Substitutions in a nanobody against a Leucobacter DUF6891 protein

The starting design is a 113-residue nanobody that sits with all three CDRs against a largely helical, acidic face of a DUF6891 domain-containing protein from Leucobacter. All structures and binding effects here are computed and would need confirming by experiment.

Target sequence, possibly a single domain of the protein: MTEQAAAPVSTLAPAFAALGEIGVLAREAFPCCGSCGDAEIGAARDDSRVWRGYLFFDTQDAGNIAWDGDTHVSYGAFLDAYVTGDEWESLPEAAQESRYAEIVTALLLDEVFPVLERHGVTVTWNRDLATRVLLSGVALLEP

Starting nanobody: DVQLVESGGGLVQPGGSLRLSCAASESIFGILLLAWYRQGPGEQRELVAVIKDYGLKEYADSVKGRFTISRDNAKNMVYLLMSNLRPEDTAVYYCNRSENAPWGQGTQVTVSS

Numbering is sequential along each chain and follows no antibody scheme. In CDR1, Phe29 lies against target Leu79, Asp80, Thr84, Gly85 and Trp88, and the Gly30 backbone hydrogen-bonds to target Arg45. Binder Leu32 rests on target Tyr54 and Phe78, and binder Leu33 on target Ala39. In CDR2, Lys52 forms a salt bridge with target Asp38, Asp53 touches target Leu79, and the binder's own Tyr54 meets target Trp88 and Tyr100. Framework Asn73 hydrogen-bonds to target Glu89, and CDR3 Ser98 and Asn100 to target Glu40.

Each mutant is built on and compared with the reference, the best design up to that point.

1. The L33V mutant is predicted to keep the affinity of the reference. The shorter, branched valine in CDR1 still covers target Ala39 and also touches Asp38. In CDR3, Ser98 loses its hydrogen bond to target Glu40 while Glu99 gains a backbone one, which looks like an even trade. Leu33 stays.

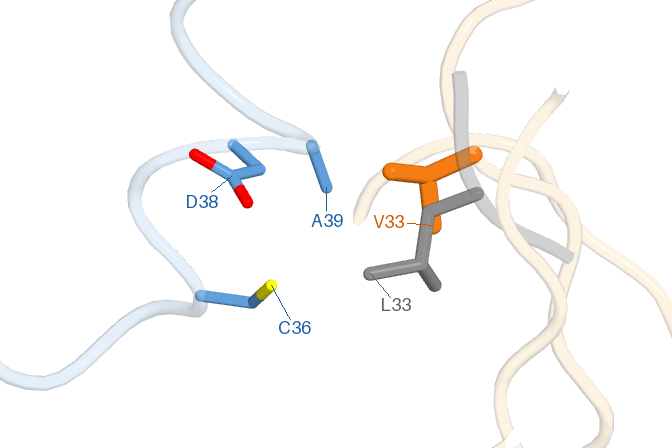
L33V beside target Cys36, Asp38 and Ala39, with the old side chain gray, the new one orange and target residues blue. The close-ups each come from a single predicted structure, whose polar contacts are dashed; the text counts only contacts that most of the models share.

2. For F29L, the prediction is an improvement over the reference. Leucine keeps this CDR1 position against target Leu79, Asp80, Thr84 and Trp88, exchanging Gly85 for Val83. The framework also engages more, with binder Ala74 reaching target Asp86 and Asn73 adding a backbone hydrogen bond to target Glu89, although binder Asp72 now lies near that like charge. A smaller aliphatic side chain probably seats better in this patch than a rigid ring. This mutant becomes the reference.

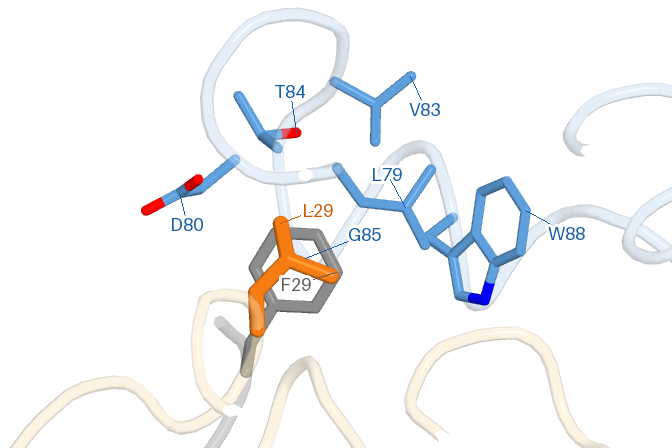
F29L among target Leu79, Asp80, Val83, Thr84, Gly85 and Trp88.

3. With L33V on the Leu29 background, the binder is expected to hold the target much as before. Valine again adds target Asp38 to the Ala39 contact, while binder Gly30 loses its backbone hydrogen bond to target Arg45. Valine appears adequate here without offering an advantage, and the reference is unchanged.

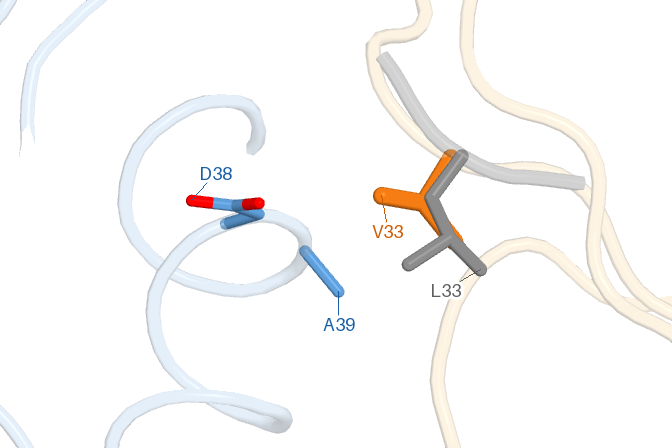
L33V next to target Asp38 and Ala39.

4. Applied to the reference, L29K strongly disfavors binding in the model. Leucine sat against target Leu79, Asp80, Val83, Thr84 and Trp88, whereas the lysine mutant cannot be placed reliably at all. Target Asp80 might look like a partner for lysine, but the likely cost of burying a charge among hydrophobic side chains seems to dominate. Leu29 is retained.

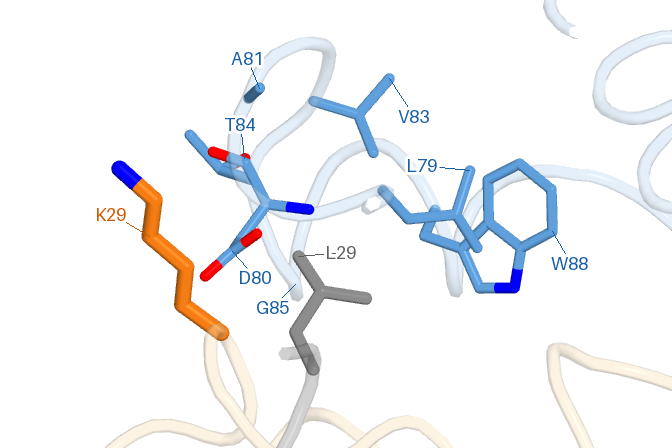
L29K laid onto the reference pose, near target Leu79, Asp80, Val83, Thr84 and Trp88.

5. The G55R mutant is computed to bind about as well as the reference. Glycine in CDR2 only grazes target Glu93, while arginine lies along Glu97 and Tyr100 and forms a salt bridge with the glutamate. Binder Asp53 leaves target Leu79 and hydrogen-bonds to target Tyr54, and binder Tyr54 takes over at Leu79, bonding to its backbone. The new ion pair may barely repay the cost of desolvating and ordering arginine. Gly55 stays.

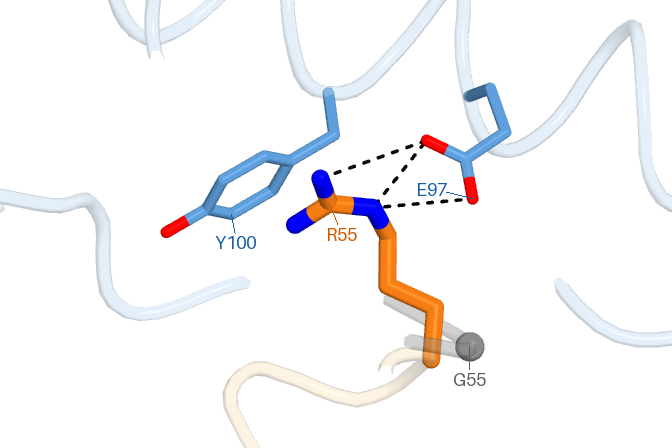
G55R with target Glu97 and Tyr100.

6. K52R gives a predicted gain over the reference. Both side chains form a salt bridge from CDR2 to target Asp38, so the contacts alone do not explain the difference. The flat guanidinium group may meet the carboxylate with better geometry than the lysine amine. Arg52 is carried forward alongside Leu29.

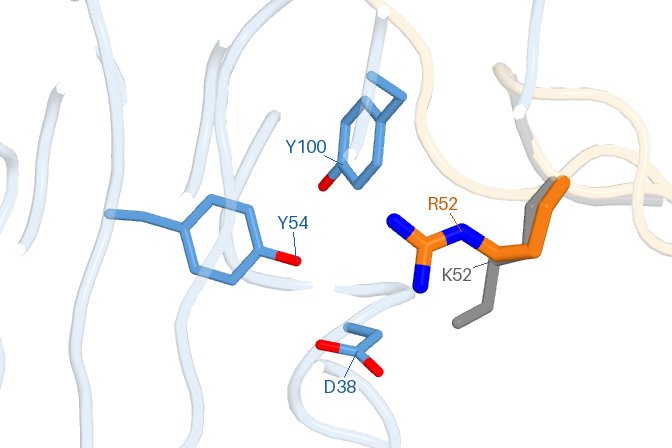
K52R near target Asp38, Tyr54 and Tyr100.

7. With G55R added to the Arg52 reference, the binder is expected to hold the target less tightly. Arginine again reaches target Glu97, but without the salt bridge or the Tyr100 contact. CDR2 rearranges much as in mutant 5, except that Asp53 now approaches the like charge of target Asp38. Binder Leu29 also loses target Trp88, and Leu33 loses Asp38. Without its ion pair, arginine may no longer offset these shifts, and it is not adopted.

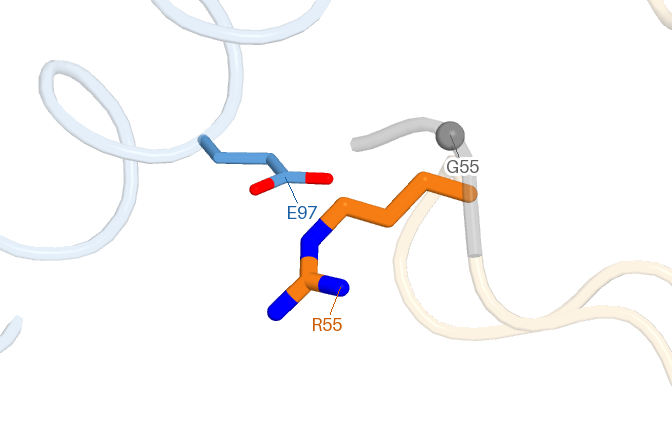
G55R beside target Glu97.

8. L32A is binding-neutral in the model. Leucine in CDR1 rests against target Asp38, Tyr54 and Phe78, whereas alanine only brushes the first two. CDR2 may compensate, since Asp53 gains a backbone hydrogen bond to target Trp88 and binder Tyr54 reaches target Glu97. The bulk of leucine seems dispensable, but the reference stays as it is.

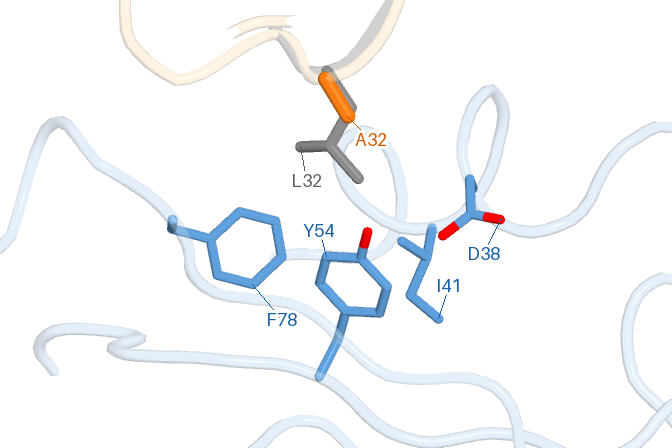
L32A facing target Asp38, Ile41, Tyr54 and Phe78.

9. The L29K/R52T/R97F/N100Y mutant is predicted to lose a great deal of affinity. It yields no dependable complex, so its contacts cannot be read. The substitutions replace the hydrophobic Leu29, the Arg52 that pairs with target Asp38, a CDR3 arginine that skims target Ala39 and Ala43, and the Asn100 that hydrogen-bonds to target Glu40. L29K did comparable damage alone and could be sufficient, which leaves the other three unjudged. None is kept.

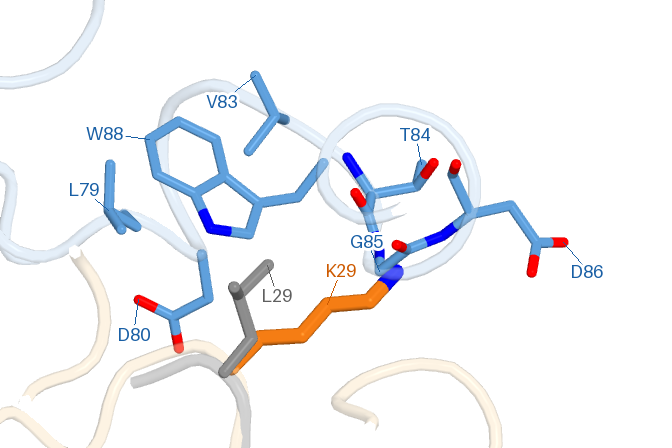
L29K from this mutant laid onto the reference pose, near target Leu79, Asp80, Val83, Thr84 and Trp88.

10. For L33A, the calculation shows a decline from the reference. Leu33 now covers both Asp38 and Ala39 of the target, and alanine keeps no consistent contact with either. Since valine was tolerated, a lone methyl group is presumably too short to reach this helix. Leu33 remains.

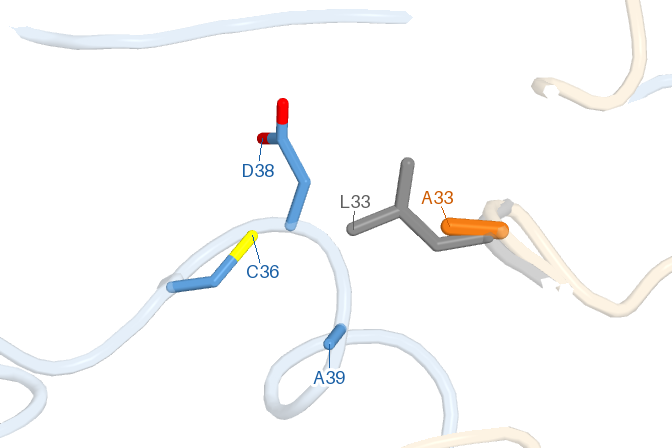
L33A opposite target Cys36, Asp38 and Ala39.

11. With L32Y, the binder is expected to bind far more weakly. Leucine fitted against target Asp38, Tyr54 and Phe78, but the tyrosine mutant has no trustworthy placement. Given that alanine was accepted, the simplest inference is that there is too little room for a phenol ring. The substitution is dropped.

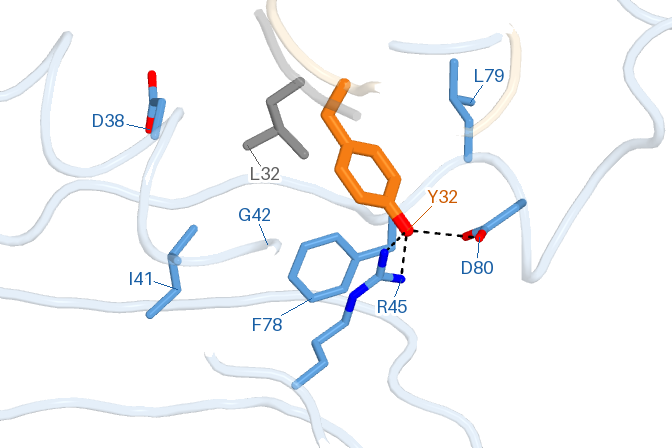
L32Y near target Asp38, Ile41, Gly42, Arg45 and Phe78.

12. Applied to the reference, L33F disfavors computed binding. Phenylalanine keeps the contact with target Asp38 but loses Ala39, and binder Arg52 loses its salt bridge to Asp38. The ring probably crowds the neighboring ion pair, so position 33 seems to have an upper size limit as well as a lower one. Leucine is kept.

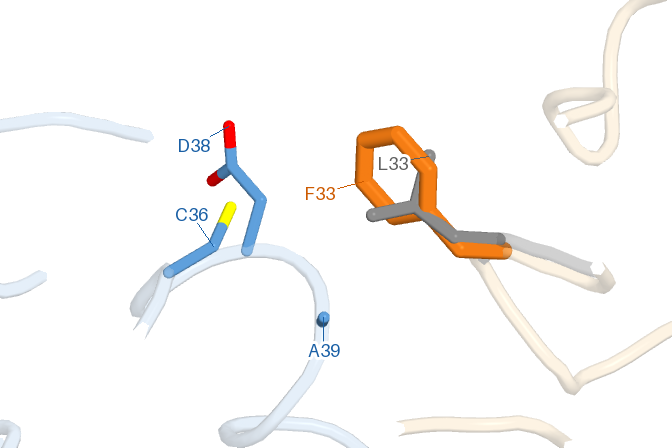
L33F beside target Cys36, Asp38 and Ala39.

13. The G30R mutant is predicted to match the reference. The CDR1 backbone still hydrogen-bonds to target Arg45, and the new side chain lies against target Asp80 and forms a salt bridge with it. Meanwhile binder Leu29 slips off target Trp88. As in mutant 5, an added ion pair brings no clear benefit, perhaps because water competes for it. Gly30 stays.

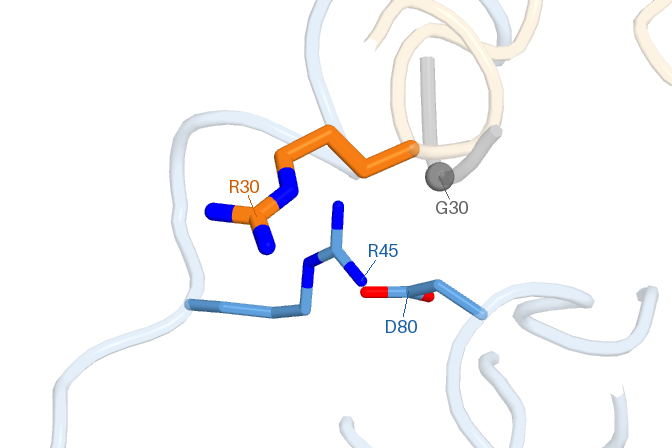
G30R with target Arg45 and Asp80.

14. For G30S/L32P/L33V/G55R, the prediction is a gain over the reference. In CDR1, Ser30 keeps the backbone bond to target Arg45 and adds contact with Asp80. Pro32 retains only Phe78 of leucine's target partners, and Val33 preserves Asp38 and Ala39. In CDR2, Arg55 meets target Tyr100 and forms the salt bridge with Glu97. Binder Asp53 leaves target Leu79 for target Tyr54 and Tyr100, binder Tyr54 bonds to the Leu79 backbone, and binder Leu29 loses target Trp88.

Proline may stiffen CDR1 in a way that suits the other changes, but no single substitution can be credited. Val33 and Arg55 never helped alone, and Ser30 and Pro32 were not tested separately. All four enter the reference.

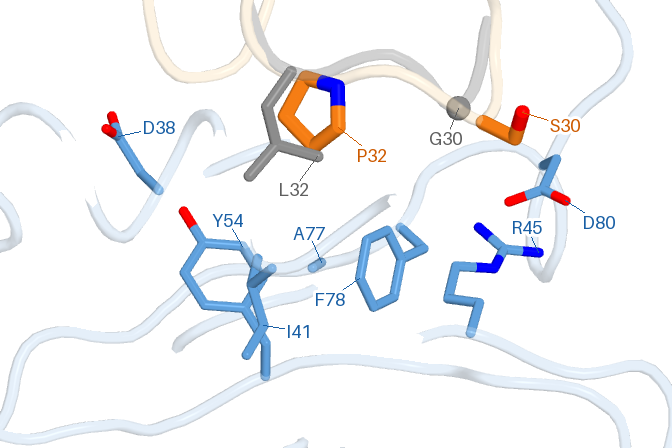
L32P and G30S near target Asp38, Arg45, Tyr54, Phe78 and Asp80.

15. With L29F, the binder is expected to grip the target less well. Phenylalanine keeps the contacts with target Leu79, Asp80, Val83 and Thr84 and adds Gly85 and Trp88. However, binder Ser30 loses target Asp80, and framework Asn73 loses target Trp88. The ring seems to gain its contacts at its neighbors' expense, in agreement with mutant 2. Leu29 is retained.

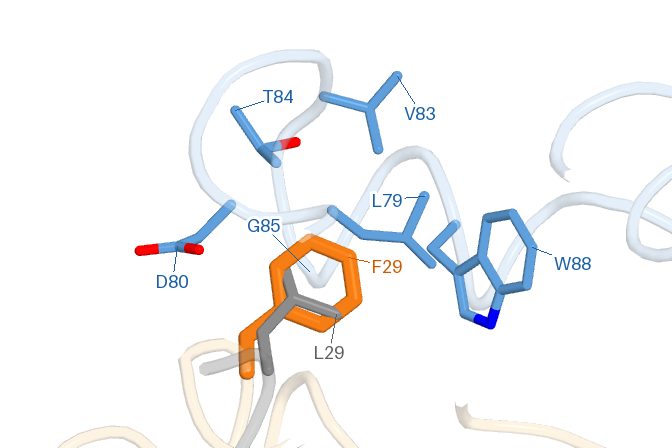
L29F among target Leu79, Asp80, Val83, Thr84, Gly85 and Trp88.

The best design overall is mutant 14, which carries F29L/G30S/L32P/L33V/K52R/G55R relative to the start. It is predicted to bind far better than the starting nanobody, and its interface is modelled with confidence.

Final nanobody: DVQLVESGGGLVQPGGSLRLSCAASESILSIPVLAWYRQGPGEQRELVAVIRDYRLKEYADSVKGRFTISRDNAKNMVYLLMSNLRPEDTAVYYCNRSENAPWGQGTQVTVSS

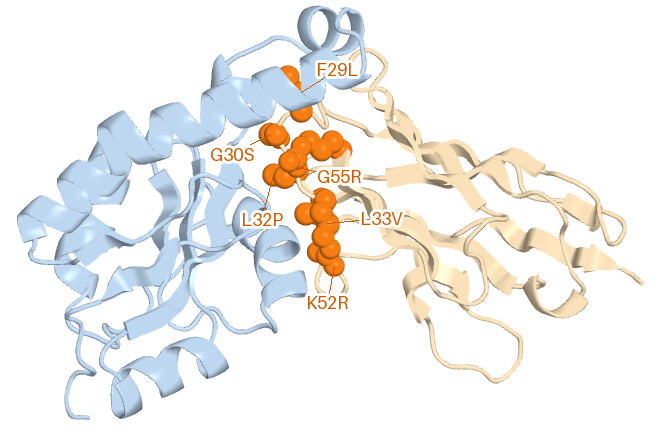
The final complex, with the target pale blue, the binder pale orange and the side chains that differ from the start as orange spheres.

Against this target, the predictions favor a closely fitted CDR1. Binder position 29 does best with leucine against target Leu79, Val83 and Thr84, while phenylalanine is poorer and lysine far poorer. Position 32, by target Phe78, accepts leucine, alanine or, in combination, proline, but not tyrosine. Position 33 wants leucine or valine over target Asp38 and Ala39, with alanine apparently too small and phenylalanine too large.

Among the charged contacts, the predictions favor arginine over lysine at binder position 52, paired with target Asp38. The best design also keeps hydrogen bonds from the position 30 backbone to target Arg45, from Asn73 to target Glu89, and from Ser98 and Asn100 to target Glu40, though their individual worth was not isolated. Acidic as this face is, adding positive charge is not enough. Arginine alone at position 30 or 55 brings no predicted gain, and Arg55, reaching target Glu97, appears in an improved design only together with the remodelled CDR1.